Nanobody variants against a TOBE domain-containing protein

The target was a TOBE domain-containing protein from Pseudomonadota: MNVSARNVFKGKITGLVDGAVNAEVELTTASGDQIIAIITAGSVKSLGLAVGKEAVAYVKAPWVMVLVGDADVRFSARNQYTGQVTSLVKGGVNAEIGIELPGGTVIHAVITNDAVLELGLKQGVTATALIKASHVVLGVPA

The starting nanobody, numbered sequentially along its chain, was: DVQLQESGGGLVQAGGSLRLSCAASGSISSFNITGWWRQAPGKEREFVARILSDGSTYLADSVKGRFTISIDSAENTLALQMNRLKPEDTAVYYCFAERRKTYWGQGTQVTVSS

The predicted pose of the binder on its target:
Amino acid sequence: MNVSARNVFKGKITGLVDGAVNAEVELTTASGDQIIAIITAGSVKSLGLAVGKEAVAYVKAPWVMVLVGDADVRFSARNQYTGQVTSLVKGGVNAEIGIELPGGTVIHAVITNDAVLELGLKQGVTATALIKASHVVLGVPA
Amino acid sequence: DVQLQESGGGLVQAGGSLRLSCAASGSISSFNITGWWRQAPGKEREFVARILSDGSTYLADSVKGRFTISIDSAENTLALQMNRLKPEDTAVYYCFAERRKTYWGQGTQVTVSS
């Protein structure tokens, strides 16, 4: 792995909606996961993005927000995956959480140890990974 | 928001068959991944089967050759055909559907008696 992002989604572009400043890009993996990225129109051109093109989406673990239970609010994050916690590794201040989605993909999040305690996170707990589309970095094969 | 409702669970003798169905408040075929997980008493929820929008299917090793997953377009349902059931298949079966948001059903009980 040549990047520090813990979450890597390899797939093909299945949707592209151009805007004047930004574009909305949907990527679909072979396992069927879908992720929305919002990137600049300039990046669409420079990466040659088009429907059918192979691409990779990267999301850093600290940029994944974790929700447990029903929230009193609805979120603007375009990517909201609910699965089961399958790993929890505590460090000094932060913990790394693995959330297994029903399609088999594991999403990695890094949150504070205090948040782990406050949310009651442990193996087997149902949790939702929230990923803002603007936090998704897209790459293409060189 | 989408609501999922399972049906078709019940009590069956070992060696028997059951067919589970999952209905969505919207079109079931609009999701990219749909499938089933199950949870036996005292155990963590485990994968059973999934079907992708391109028709590809994946089954857990413990159910391969016995279970079949399909989408019934006419009924707008996700189905799990369960054959040659074993007592070890006793669990609550949950359907799920996902596109960019994950939805889970409330579960249906399957009990396989010896």

All structures and binding outcomes described here were predicted by computation, not measured.

1. Replacing R with K at position 100, in CDR3, was predicted to be strongly deleterious. R100 had formed a salt bridge with target E26, rested against target Q34 and I36, and made a backbone hydrogen bond with target Q80. With lysine, the complex could not be modelled reliably, suggesting that positive charge alone could not substitute for arginine's longer reach and flat guanidinium group.

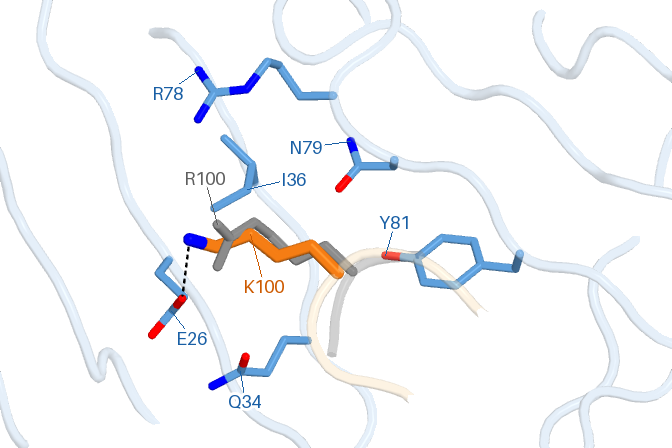
R to K at position 100 near target E26, Q34, I36 and R78, with the old side chain gray, the new one orange and target residues blue. Here and below, any dashes link polar atoms that lie close in one sampled model; the text follows the consensus of the predictions, so the two can differ.

2. The neighboring replacement, R to N at position 99, was predicted to be beneficial. R99 had paired with target E26 and leaned on target Q34, whereas asparagine only grazed target Q34 and Y81. Binder R100 exchanged its own E26 salt bridge for a hydrogen bond to the backbone of target R78, and binder N32 lost its hydrogen bond to target G32. The shorter, neutral residue may have let CDR3 settle more favorably. This variant became the parent sequence.

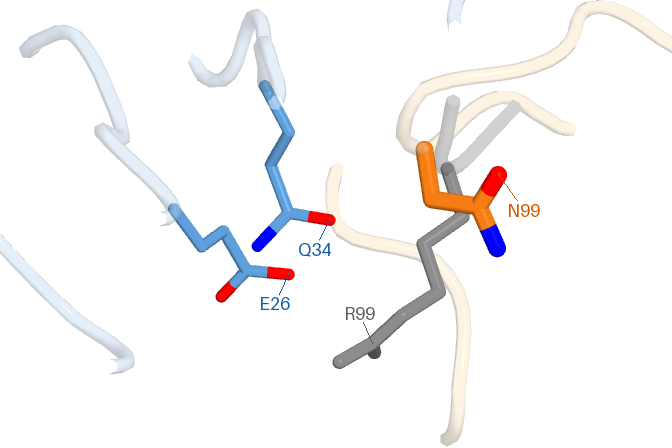
R to N at position 99, beside target E26 and Q34.

3. In CDR2, L to F at position 52 was predicted to be highly deleterious. Leucine had rested on target S31, and phenylalanine also reached target G32. Although binder N32 regained its hydrogen bond, binder I33 lost touch with target G103, and binder R50 and R100 lost their hydrogen bonds to the target backbone. The ring was probably too bulky to fit without displacing its neighbors.

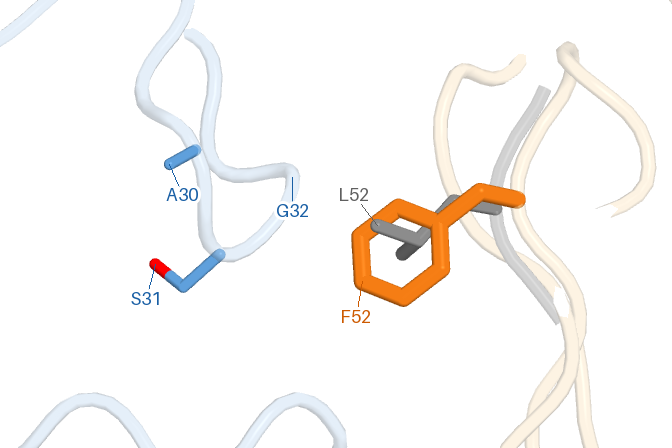
L to F at position 52, with target A30, S31 and G32.

4. A strongly deleterious effect was also predicted for L to G at position 52. Without a side chain, this position kept no stable contact with the target. The hydrogen bond from binder N32 to target G32 returned, but apparently could not compensate for uncovering target S31 or for glycine's added flexibility.

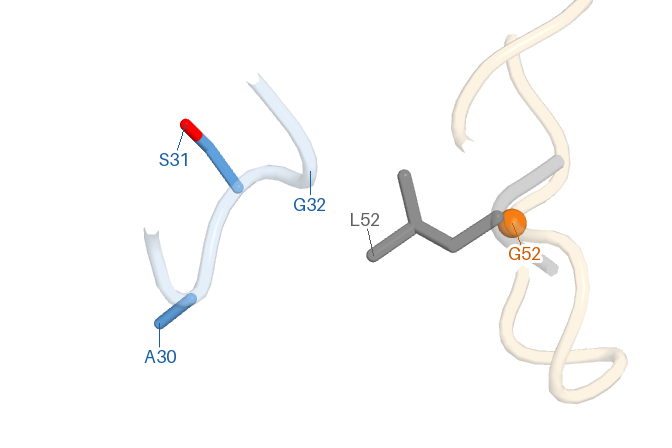
L to G at position 52, near target A30, S31 and G32.

5. The replacement of T by M at position 34, in CDR1, was predicted to be neutral. Neither residue engaged the target consistently, which probably explained the tolerance. Binder N32 again recovered its hydrogen bond to target G32, without evident benefit, and the parent sequence was retained.

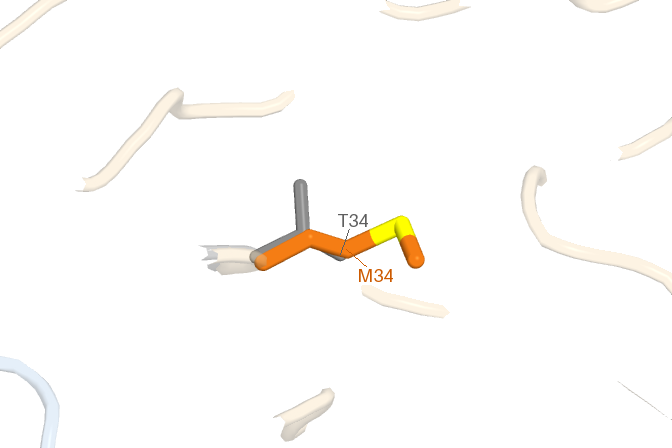
T to M at position 34, with no target residue close enough to be drawn.

6. The variant with L to N at position 52 was predicted to be markedly deleterious. Asparagine only brushed target S31, where leucine had sat snugly, although the hydrogen bond from binder N32 reappeared. Since the two side chains are similar in size, the result suggested that nonpolar character mattered here as well as volume.

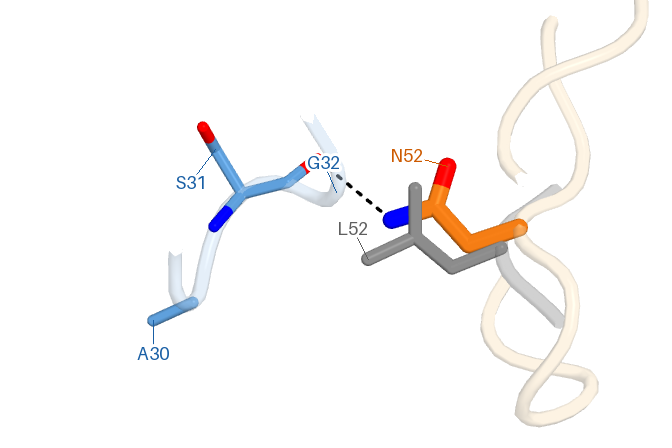
L to N at position 52, alongside target A30, S31 and G32.

7. Changing I to T at position 33, in CDR1, was predicted to be strongly deleterious. Isoleucine had spanned target G32 and G103, while threonine made only marginal contact with target S31 and G32. Glycines leave their backbone exposed for close packing, which the smaller, more polar residue probably could not exploit. A new hydrogen bond between binder E44 and target Q123 did not offset the loss.

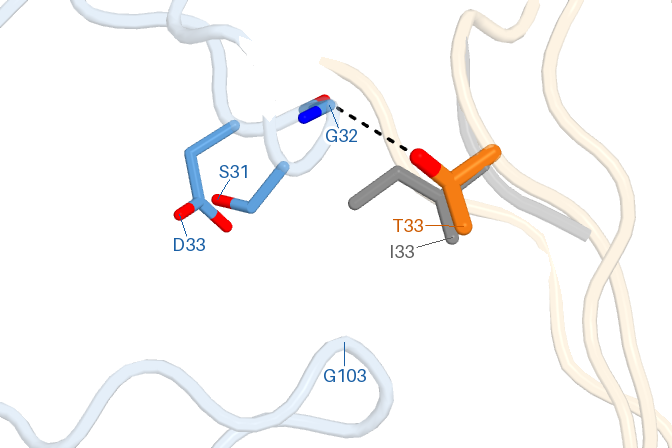
I to T at position 33, among target S31, G32, D33 and G103.

8. At position 32, the replacement of N by T was predicted to be beneficial. In the parent sequence, asparagine had touched target G32 and Q34 without a hydrogen bond. Threonine stayed against G32 and bonded to its backbone, while the contact with Q34 lapsed, as did that between binder R45 and target Q84. A compact, branched side chain may have held its hydroxyl in a favorable position. This variant, which kept N99, became the parent sequence.

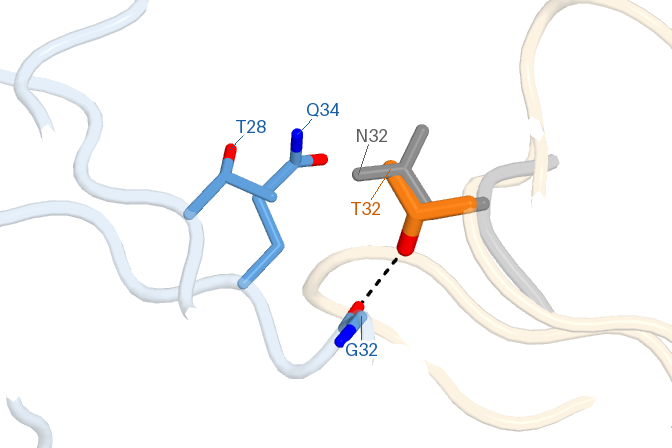
N to T at position 32, with target T28, G32 and Q34.

9. T to Q at position 32 was predicted to be severely deleterious. Threonine had been hydrogen bonded to the backbone of target G32, but the glutamine variant gave no dependable binding arrangement. Glutamine can also donate hydrogen bonds, so its length and flexibility were the likelier problems.

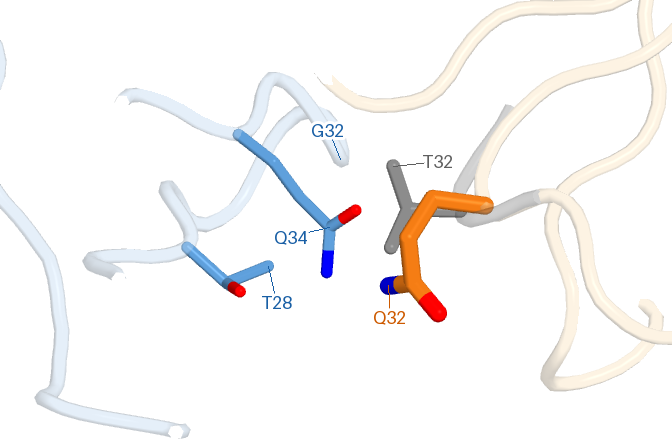
T to Q at position 32, near target T28, G32 and Q34.

10. For R to Y at position 50, in CDR2, the prediction was strongly deleterious. Arginine had lain against target G103 and formed a hydrogen bond to its backbone. The tyrosine variant could not be placed on the target with confidence, perhaps because a rigid ring could not follow the path of the flexible arginine.

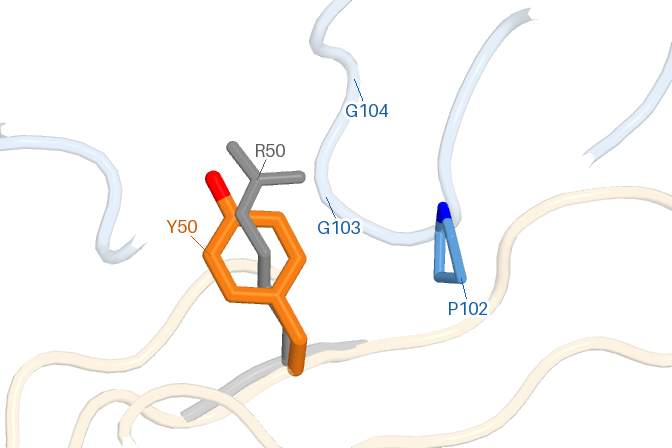
R to Y at position 50, beside target P102, G103 and G104.

11. Replacing I with P at position 33 was likewise predicted to be highly deleterious. No trustworthy complex emerged to show what became of isoleucine's contacts with target G32 and G103. Proline, like threonine, has less reach than isoleucine, and its ring may also have distorted CDR1.

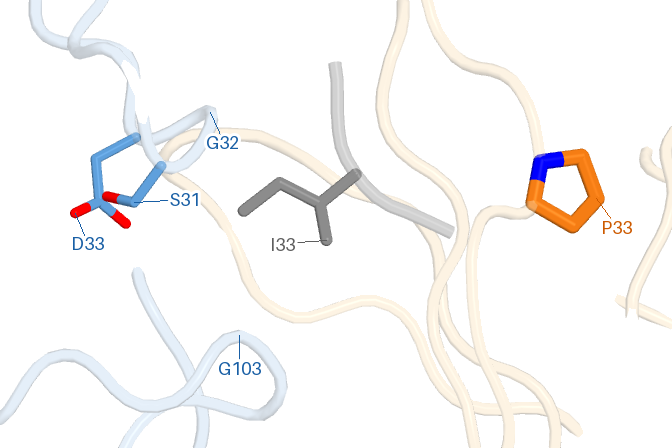
L-shaped CAPTION

12. L to I at position 52 was predicted to be neutral. Isoleucine preserved leucine's contact with target S31, and binder R45 regained contact with target Q84. Taken with the earlier variants here, this suggested a need for a medium-sized aliphatic side chain, with some freedom in its branching. The parent sequence kept leucine.

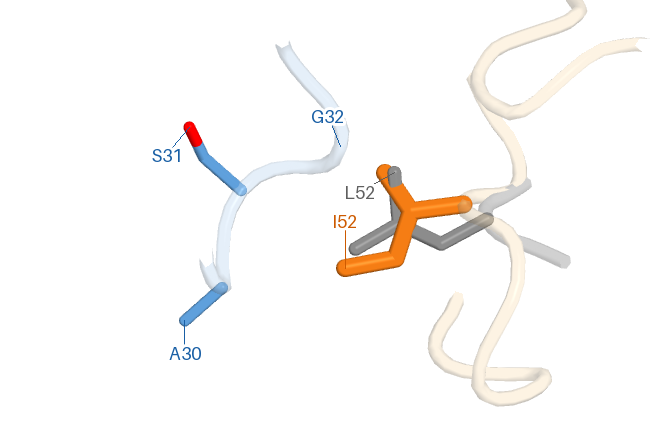
L to I at position 52, with target A30, S31 and G32.

13. The replacement of R by S at position 100 was predicted to be strongly deleterious. Serine retained the contact with target I36 and the hydrogen bonds to the backbones of target R78 and Q80, and it removed a like charge near R78. Elsewhere, however, binder R50 lost its hold on target G103, and binder W104 lost its hydrogen bond to target T82. Arginine may have helped to seat the whole nanobody, though the local contacts did not reveal how.

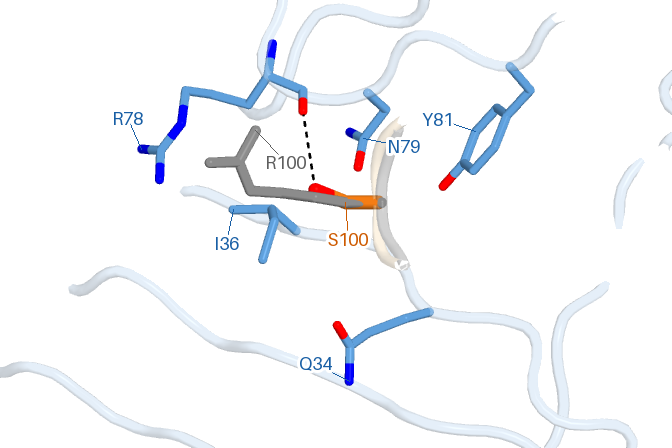
R to S at position 100, near target Q34, I36 and R78.

14. A markedly deleterious outcome was predicted for T to H at position 32. Histidine touched target T28, G32 and Q34 and formed a hydrogen bond with Q34, but gave up threonine's bond to the G32 backbone. As with glutamine, the larger side chain seemed ill suited to this site, even though it contacted more of the target.

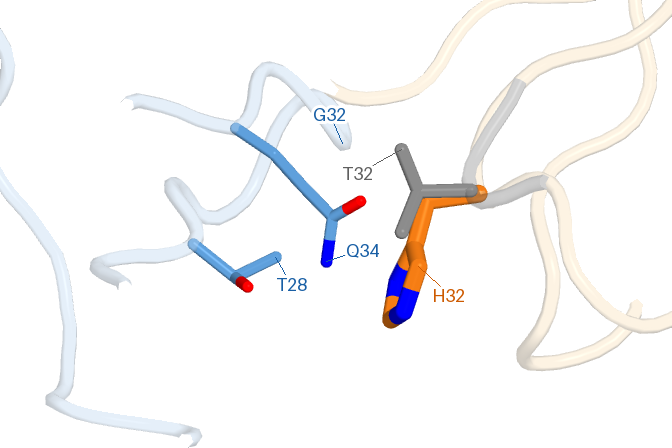
T to H at position 32, alongside target T28, G32 and Q34.

15. In CDR3, F to L at position 96 was predicted to be strongly deleterious. Both residues contacted target P102, and binder T32 and R100 even gained contact with target Q34, so the contacts alone did not explain the result. Aromatic faces stack well on proline rings, and leucine may have offered a poorer surface.

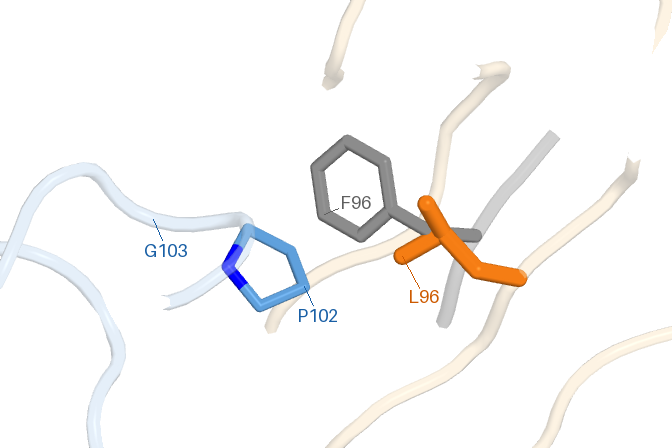
F to L at position 96, with target P102 and G103.

16. R to F at position 50 was predicted to be highly deleterious, and the binding mode became uncertain. Phenylalanine had no side-chain donor to replace arginine's hydrogen bond to the backbone of target G103. Together with the tyrosine variant, this suggested that an aromatic ring was unsuitable here, with or without a hydroxyl.

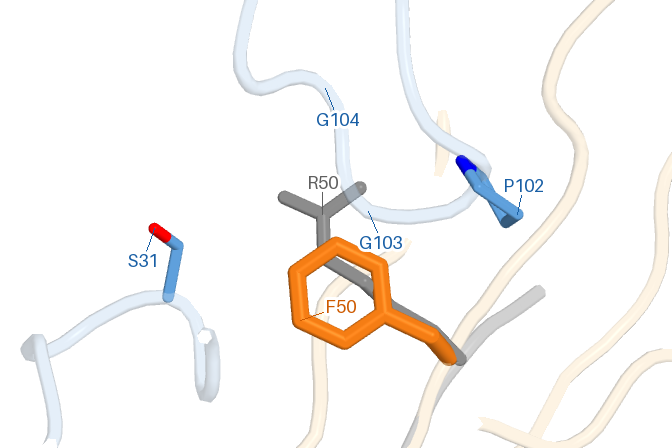
R to F at position 50, near target S31, P102, G103 and G104.

17. The variant with R to L at position 100 was predicted to be severely deleterious and yielded no reliable complex. Arginine had contacted target I36 and bonded to the backbones of target R78 and Q80. A hydrophobic residue might have suited I36, but after lysine and serine, this result suggested that arginine's combination of length and polar end group was needed.

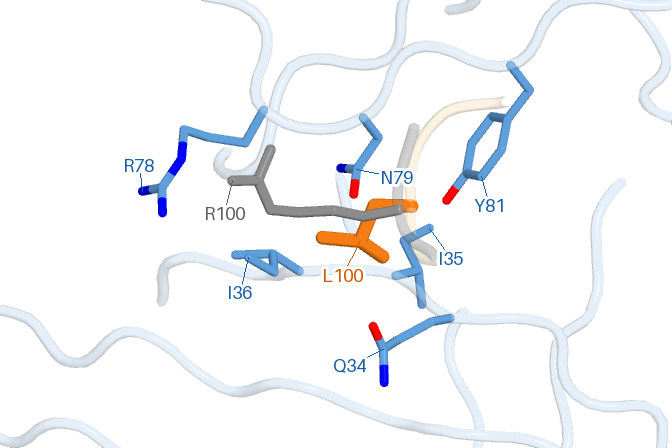
R to L at position 100, laid onto the parent sequence's pose, near target Q34, I36 and R78.

The best design combined R to N at position 99 with N to T at position 32. It was predicted to be a large improvement on the starting nanobody, with a confidently modelled interface.

Its sequence was: DVQLQESGGGLVQAGGSLRLSCAASGSISSFTITGWWRQAPGKEREFVARILSDGSTYLADSVKGRFTISIDSAENTLALQMNRLKPEDTAVYYCFAENRKTYWGQGTQVTVSS

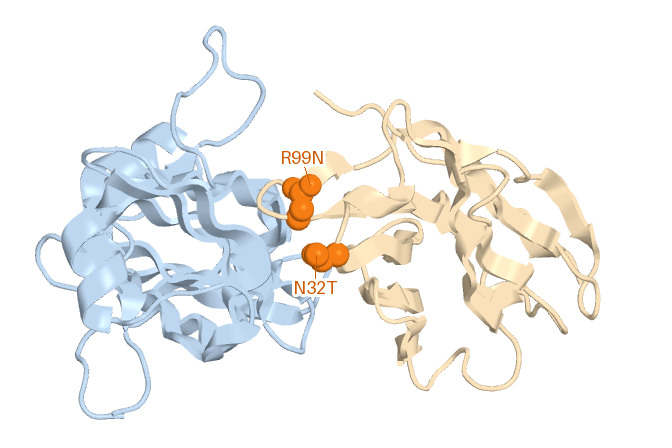
The final complex, with the target pale blue, the binder pale orange and the side chains that differ from the start as orange spheres.

The predictions favored a binder that fitted closely against the target's S31–G32 and P102–G103 loops and bonded to exposed backbone. On the binder, this meant a small hydrogen-bonding threonine at 32, isoleucine at 33, arginine at 50, leucine or isoleucine at 52, and phenylalanine at 96. In CDR3, arginine was preferred at 100 and asparagine over arginine at 99, even at the cost of salt bridges to target E26. Binder W37, T102 and W104 also surrounded target P102, and binder T102 bonded to the backbones of target Q80 and T82, but these positions were not varied. Binder position 34 tolerated methionine.

The predictions argued against long or bulky residues at binder position 32, threonine or proline at 33, aromatic rings at 50 or 52, glycine or asparagine at 52, leucine at 96, and lysine, serine or leucine at 100.